The target is a protein of the SMI1/KNR4 (SUKH-1) family from Chitinophaga, possibly a single domain of it: MNDLLKKLVSGLDQNPPLTEEQFHTILRDIPVNFPSDYLAYMKEFNGGEGVIGENGRYVRFWPFQELLEANEDYAVDKFAPGLFFIGSDGGDTAIGLKKEEGFFIEVPFIGMSDEEAVERGGTFTDLLIFLSR

The starting binder is an 80-residue minibinder: MRERRRRRIRRRRLRRIMRLLRARANFIMQRGDETNEEEAEKLLRSMKKLLEELDDEGDRKEMEKMIEAFEEFLEERRQQ

Backbone model:
């Protein structure tokens, strides 16, 4: 995991990591081409909650084992079938990815659709840089 | 039948959002003055947006109580 990424997430709490077997079992069922730096983050810290960087925004990245249930609960396949959610800003904004491209996006929870998604970066580090502003 | 299923899915989704917003509001109120005003106001706007979408009277009353508590919290902060 690169040093900039580590610095940007240093203010977040962490979750217990999954074993390699648990991680790969879950990953197999998720229909997303995840960027490698997101997978590295999730393998080491398994999500987190807090402020990105020194003066960034509040986020919560859900634990890896919670992703499929969360996306089912939010009915993402029904309302925004091209997206997959990985967390939130603690308000009305979901953070996720475009399933095929693996490109990070923000979209409102209320009124979600593929068309409402706003692109935020092609790597997890790029997303974190954006959120750190 | 399809309409009933759609209403169930919508209600489940909105309740999940409500739990997310409540958790954030509780986090802010417990931490006191550590959250900047813009983040707190954004959360308040999100709560009001959700209230407009809620159909269930119990859910609406619950969200209204949370909004009122959070507004009172913000008012007390501004007066200090």
């Amino acid at each position: 995991m690169n040093d900039l990424l580590k610095k940007l997430v240093s203010g977040l709490d962490q979750n217990p990591p999954l074993t390699e077997e648990q991680f790969h079992t879950i990953l197999r069922d998720i229909p997303v081409n995840f960027p490698s730096d997101y997978l590295a983050y999730m393998k080491e810290f398994n999500g987190g909650e807090g402020v990105i960087g020194e003066n960034g925004r509040y986020v919560r990245f859900w634990p890896f084992q919670e992703l499929l249930e969360a996306n089912e609960d939010y009915a993402v396949d029904k309302f925004a079938p091209g997206l997959f959610f990985i967390g939130s800003d603690g308000g009305d904004t979901a953070i996720g990815l475009k399933k095929e491209e693996g490109f990070f996006i923000e979209v409102p929870f209320i009124g979600m659709s593929d068309e409402e998604a706003v692109e935020r970066g092609g790597t997890f580090t790029d997303l974190l840089i954006f959120l750190s502003r | 039948m399809r309409e009933r299923r759609r209403r169930r899915i919508r209600r489940r989704r909105l309740r999940r959002i409500m739990r997310l917003l409540r958790a954030r509001a509780n986090f802010i109120m417990q931490r006191g003055d550590e959250t900047n005003e813009e983040e707190a106001e954004k959360l308040l706007r999100s709560m009001k947006k959700l209230l407009e979408e809620l159909d269930d009277e119990g859910d609406r009353k619950e969200m209204e109580k949370m909004i009122e508590a959070f507004e009172e919290f913000l008012e007390e902060r501004r007066q200090q």

The binder meets the target with two helices. Its first helix lays R12, R13, R16 and I17 against a patch formed by the target's D73, Y74, F79 and F109, then brings L20, L21 and R24 to the target's G90 and G91 loop. On its second helix, K42 and K49 pair with the target's D89 and D92, S46 touches G91 and D92, and L50 and E53 rest against I110.

Every structure and every effect on binding here comes from a prediction, so think of them as informed guesses that no experiment has checked. Each step alters the best design so far, which we call the parent sequence.

## Step 1: L20V

L20V is expected to be a much weaker binder. In the first helix, the leucine covers the target's G90, G91 and F109, but with valine the binder can no longer be placed reliably. Valine is shorter and less comfortable in a helix, and either could matter. We keep the leucine.

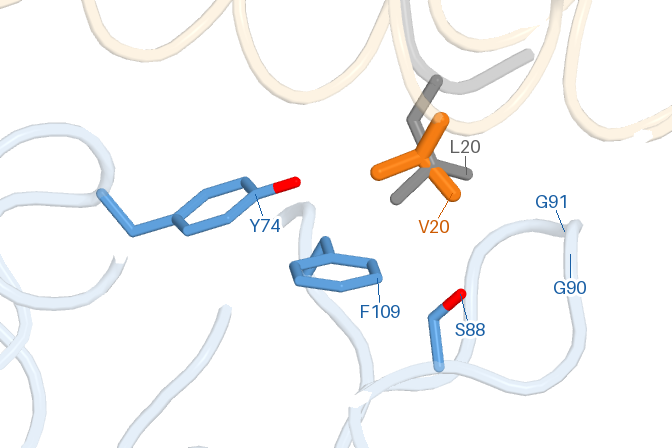
L20V near the target's G90, G91 and F109, with the old side chain in gray, the new one in orange and target residues in blue. Only one of the repeated predictions is pictured each time, with dashes for its possible hydrogen bonds; only those that persist from model to model count as bonds in the text.

## Step 2: S46A

S46A, in the second helix, gives a much better predicted binder. Alanine loses serine's hydrogen bond to the backbone of the target's D92, yet still touches G91 and D92. Nearby, the binder's K42 and K49 gain hydrogen bonds to the backbones of D89 and I110, while its L20 slips off the glycines. A small, helix-friendly residue probably seats this helix better. This becomes the parent sequence.

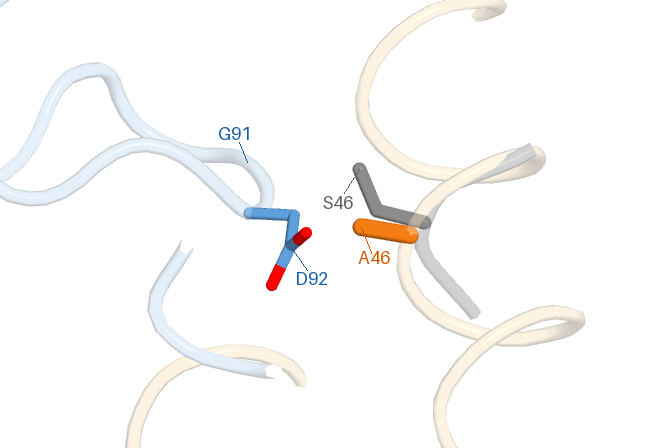
S46A beside the target's G91 and D92.

## Step 3: K49R

With K49R, we get a much poorer predicted binder. The lysine lies against the target's D92 and I110, forming a salt bridge with the first and a hydrogen bond to the backbone of the second. Arginine keeps the charge, but no dependable arrangement of the complex emerges. Its broader tip may not fit the lysine's place in this design, so K49 stays.

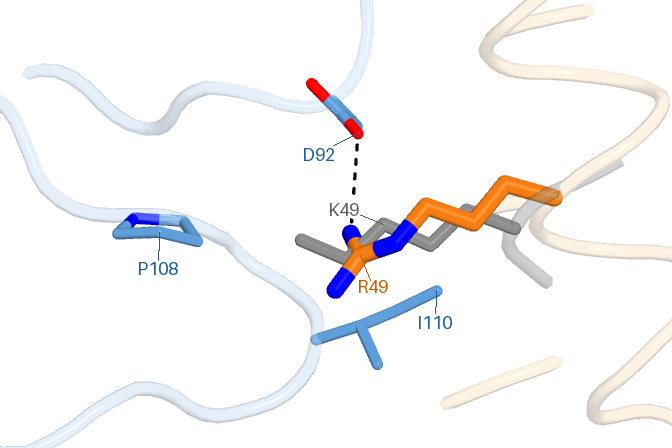
K49R with the target's D92, P108 and I110.

## Step 4: E39M

E39M is expected to bind much more weakly. The glutamate, early in the second helix, hydrogen-bonds to the backbone of the target's Y58. Methionine is a poor substitute as a hydrogen-bond partner, which may be why the binder's position becomes uncertain. The change is dropped.

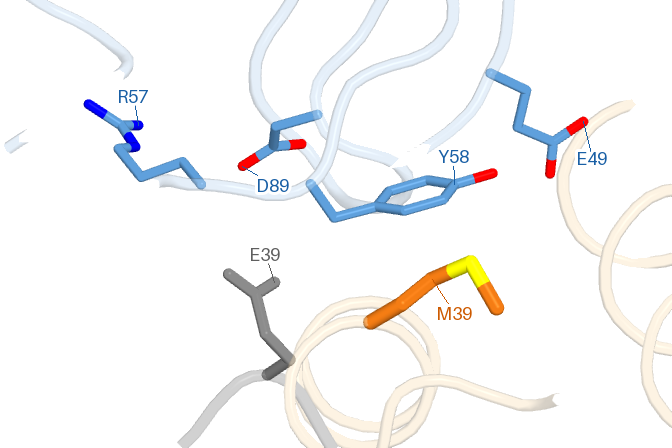
E39M near the target's R57, Y58 and D89.

## Step 5: K49Y

K49Y leaves predicted binding about where it was. The binder, however, docks differently: instead of meeting the target's D92 and I110, the tyrosine lies against A75, K78 and F79. This tells us little about how a ring would suit the lysine's old place, and the parent sequence stands.

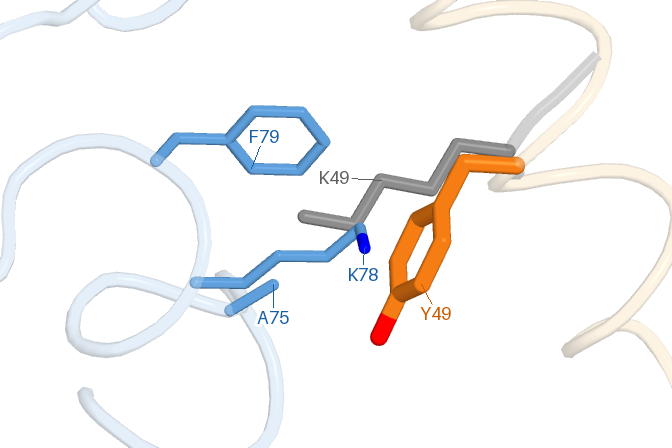
K49Y with the target's A75, K78 and F79, the old binder laid onto the new pose.

## Step 6: K42Y

K42Y is a poorer predicted binder. The lysine, although close to the target's positive R57, makes both a salt bridge and a backbone hydrogen bond with D89. Tyrosine finds no lasting partner, and the binder shifts to another orientation. Losing the hold on D89 is a plausible cause, and we keep K42.

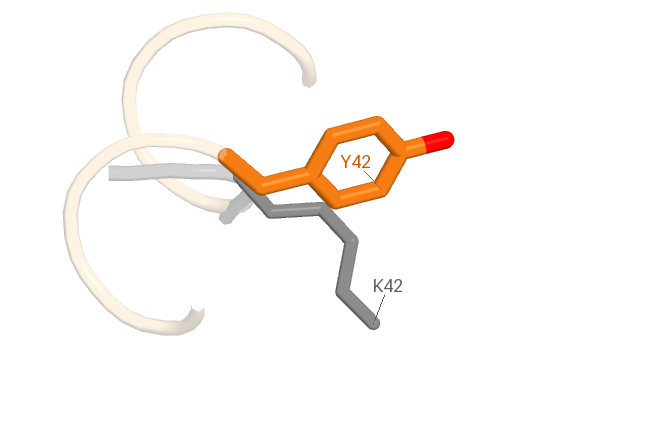
K42Y, with the old binder laid onto the new pose and no target residue near enough to draw.

## Step 7: A46L

A46L is expected to be a much weaker binder. Alanine sits directly against the target's G91 and D92, and with leucine there the complex fails to settle into a clear arrangement. Given that alanine also outdoes serine, there seems to be room for very little side chain. Alanine stays.

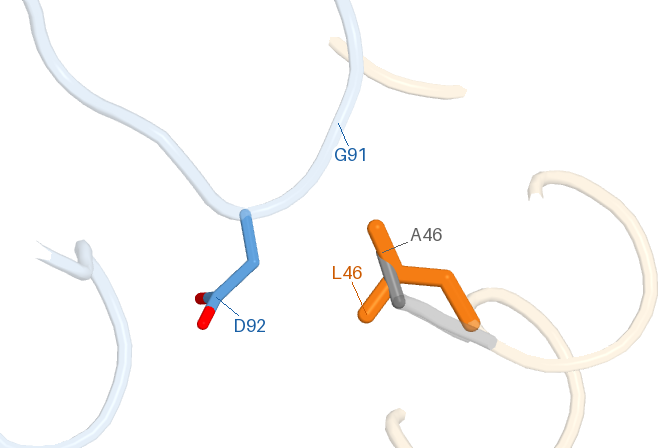
A46L against the target's G91 and D92.

## Step 8: R12K/R16L/R24E/E39M

Together, R12K/R16L/R24E/E39M make a much poorer predicted binder, docked in a different way. The binder's R12 only grazes the target, but R16 has a salt bridge to D73, R24 lies against Y58 and G90, and E39 bonds to the Y58 backbone. Afterward, of these positions, only L16 stays in touch, with D73. E39M already fares badly alone, so we cannot say what the other changes add. None is kept.

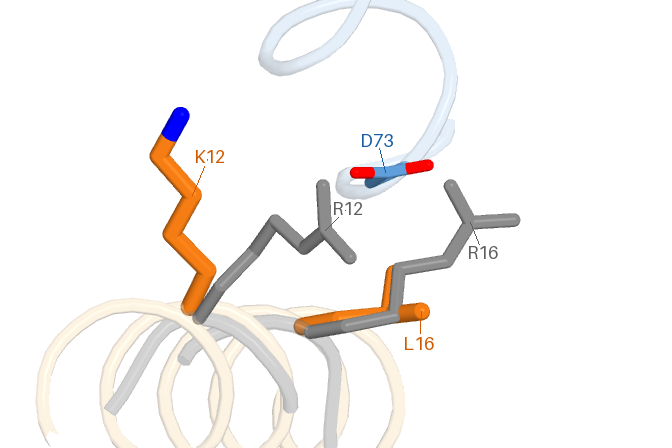
R16L and R12K with the target's D73, the old binder laid onto the new pose.

## Step 9: A23R

A23R yields a better predicted binder. Alanine at this first-helix position has no regular contact with the target. Arginine reaches a salt bridge with the target's E49 and lies along R60, and the new pairing apparently outweighs that neighboring positive charge. The binder's L20 also returns to G90 and G91, while its K42 loosens its grip on D89. We carry A23R forward.

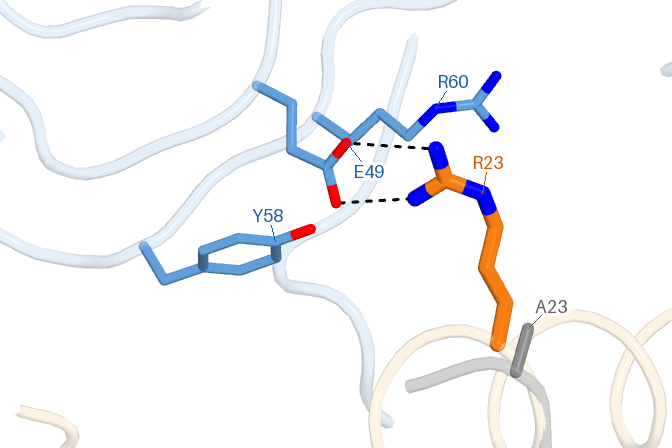
A23R with the target's E49, Y58 and R60.

## Step 10: K49R

On the new parent sequence, K49R is again expected to be a much weaker binder. This time we can see what goes missing. Arginine keeps the salt bridge to the target's D92 but loses the close fit against D92 and I110, along with the hydrogen bond to the I110 backbone. Charge alone seems insufficient here, and lysine remains.

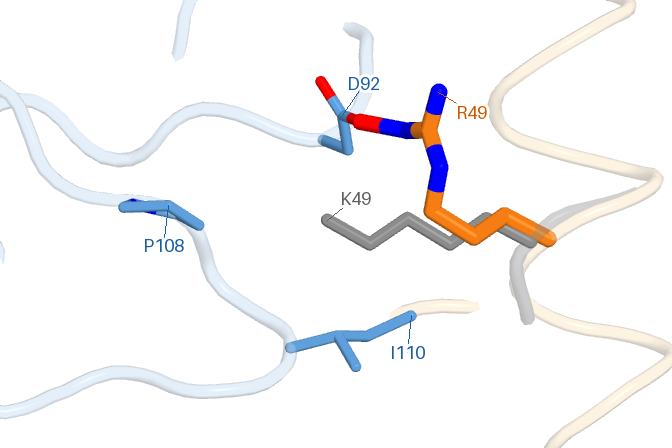
K49R beside the target's D92, P108 and I110.

## Step 11: I17L

I17L produces a much poorer predicted binder. Both side chains touch the target's Y74 and F109, a natural setting for a hydrophobic residue, but with leucine the binder as a whole sits differently. The local contacts do not explain the loss. We keep isoleucine.

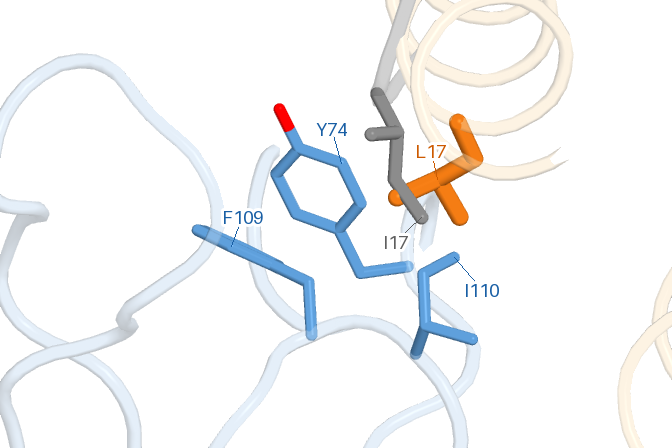
I17L with the target's Y74, F109 and I110.

## Step 12: L20N/R23E/R24L/K49W

The combination L20N/R23E/R24L/K49W is expected to bind much more weakly, and no trustworthy placement is found. It replaces the residues that meet the target's glycine loop, E49, Y58 and D92 all at once. Putting a glutamate where arginine paired with E49 looks unfavorable, but no single change can be blamed. All are discarded.

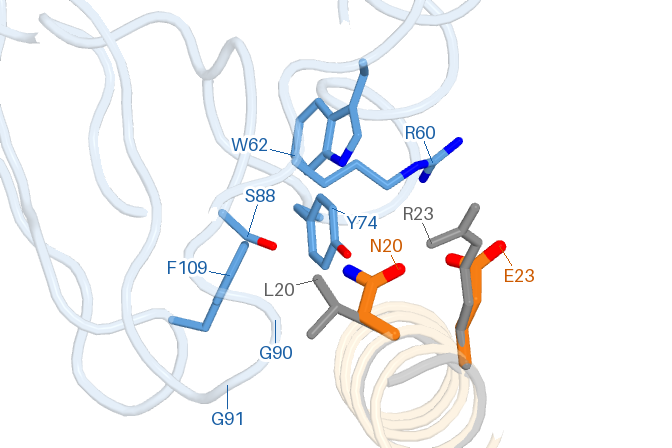
R23E and L20N near the target's R60, G90 and F109, the variant laid onto the earlier design's pose.

## Step 13: R13V/R16E/L21G/L50E

R13V/R16E/L21G/L50E is also a much poorer predicted binder, with no well-defined complex. In the parent sequence, R13 meets the target's Y74, F79 and F109 backbone, R16 pairs with D73, L21 touches G91 and L50 touches I110. The changes put an acid near D73, another near hydrophobic I110, and a flexible glycine in a helix. Any of these could hurt, and the set is dropped.

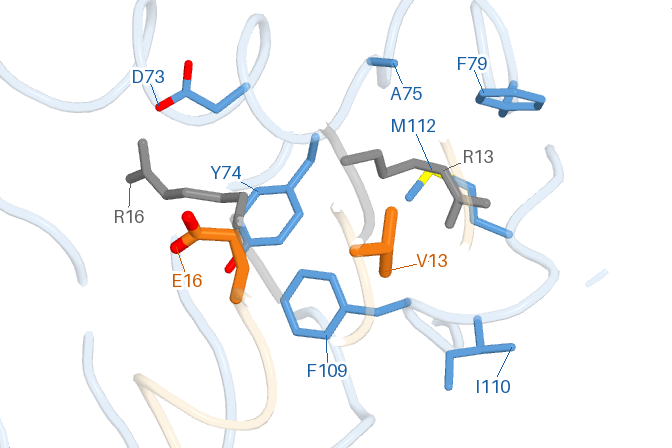
R13V and R16E with the target's D73, Y74, F79 and F109.

## Step 14: M1D/L20E/L21N/R24K

M1D/L20E/L21N/R24K is expected to be a stronger binder. Position 1 stays clear of the target, but the others build a polar network. Where L20 covered the target's G90, G91 and F109, E20 forms a salt bridge with R60 and hydrogen bonds with W62 and S88. Where L21 simply touched G91, N21 hydrogen-bonds to the backbones of G90 and G91. K24 keeps arginine's contacts with Y58 and G90 and adds a bond to the D89 backbone.

Elsewhere, the binder's F27 gains contact with the target's G50 and V51, while its R13 and K49 lose their bonds to the backbones of F109 and I110. Glycines leave their backbone accessible, which may explain why polar partners suit this loop. The credit belongs to the group, and it becomes the parent sequence.

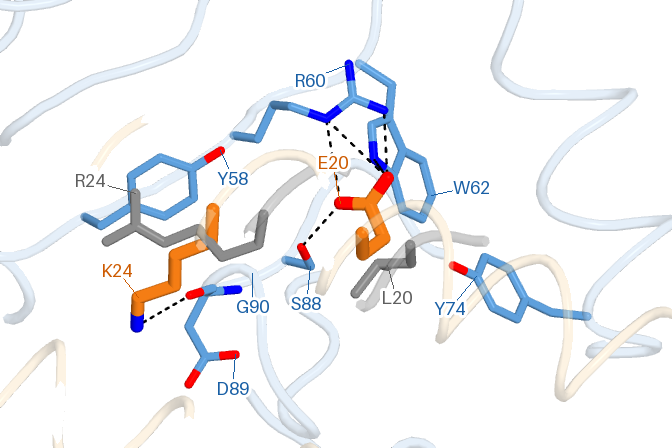
L20E and R24K with the target's Y58, R60, W62, S88, D89 and G90.

## Step 15: I17L

Now I17L is expected to bind about as well as the parent sequence. Leucine keeps the target's F109 and trades Y74 for I110. The binder's R12 gains a salt bridge with D73, while its N21 loses the backbone-to-backbone bond with G90. Perhaps the new polar network steadies the binder enough to tolerate a swap that was costly before. Without a gain, isoleucine stays.

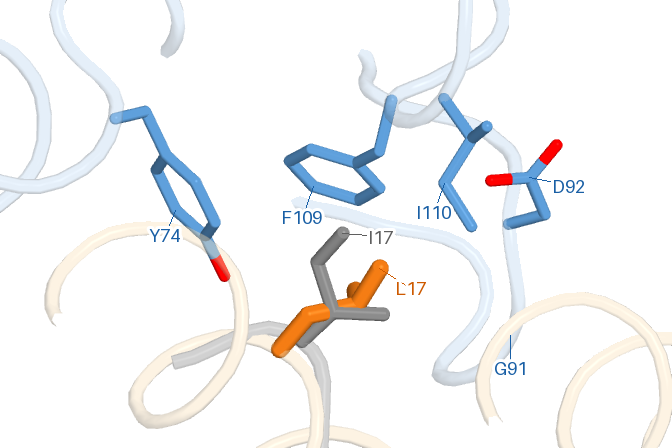
I17L among the target's Y74, F109 and I110.

## Step 16: K49R

This time K49R is a comparable predicted binder. As in step 10, arginine keeps only the salt bridge to the target's D92, but here the binder's L14 and I17 move against I110. The lysine in this parent sequence also has no hydrogen bond to I110 left to lose. Both facts may explain the tolerance. We retain lysine.

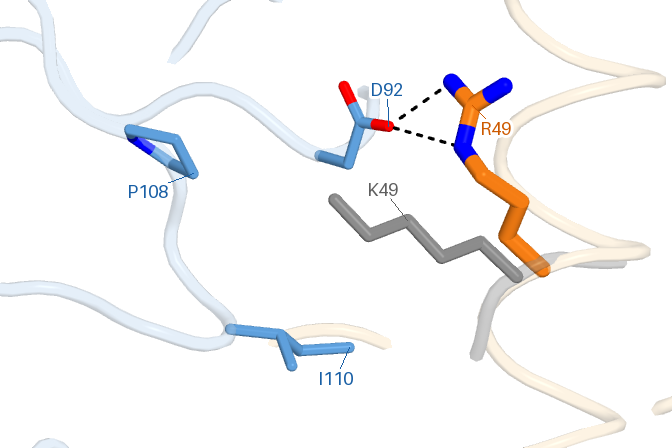
K49R near the target's D92, P108 and I110.

## Step 17: D1E/K24R/N36T/E39Q

D1E/K24R/N36T/E39Q makes little difference to predicted binding. Position 1 remains out of contact, and R24 reproduces the lysine's contacts with the target's Y58, D89 and G90. In the binder's connecting loop, T36 only brushes the target's N55 and G56, where N36 made hydrogen bonds, though neighboring T35 gains a bond to G56. Q39 lies against G56 and R57 without glutamate's bond to Y58. Gains and losses may cancel, and the parent sequence stands.

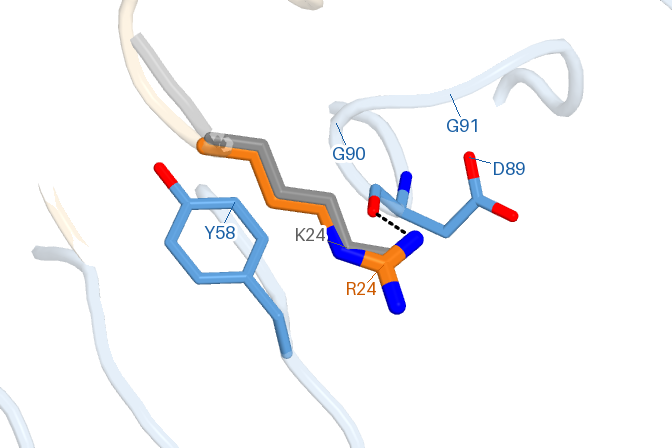
K24R with the target's Y58, D89, G90 and G91.

## What the predictions favor

The best design overall comes from step 14. It carries M1D/L20E/L21N/A23R/R24K/S46A and is expected to be a much stronger binder than the starting design.

Its sequence is: DRERRRRRIRRRRLRRIMRENRRKANFIMQRGDETNEEEAEKLLRAMKKLLEELDDEGDRKEMEKMIEAFEEFLEERRQQ

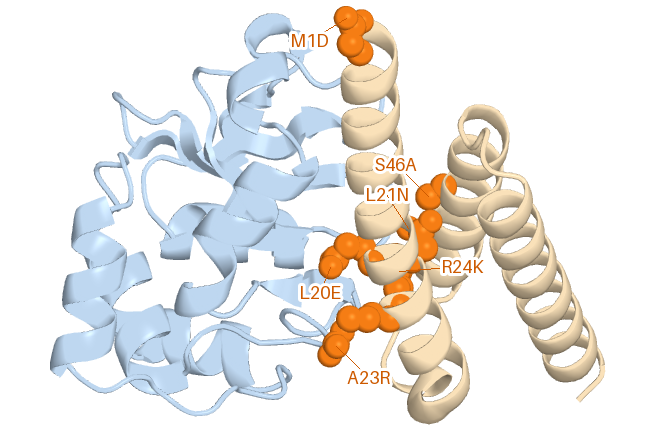
The whole final complex, with the target in pale blue, the binder in pale orange and side chains that differ from the start as orange spheres.

The predictions favor a binder that surrounds the target's S88 to D92 stretch with well-placed polar groups. On the first helix, that means glutamate at 20 for the target's R60, W62 and S88, asparagine at 21 for the glycine backbones, and lysine or arginine at 24 for Y58 and D89, though these are supported only as a group. Arginine at 23, reaching the target's E49, helps on its own. Along the same helix, the binder's R13 and a hydrophobic residue at 17 cover the aromatic patch, and its R16 pairs with D73.

On the second helix, the predictions favor alanine at 46, lysine at 49 for the target's D92 and I110, lysine over tyrosine at 42, and a polar residue at 39 beside the target's R57 and Y58. They argue against bulk at 46, valine at 20, methionine at 39 and stripping several charged contacts at once. Even conservative swaps at 17 and 49 call for care, since they are tolerated only in the design that has the polar network.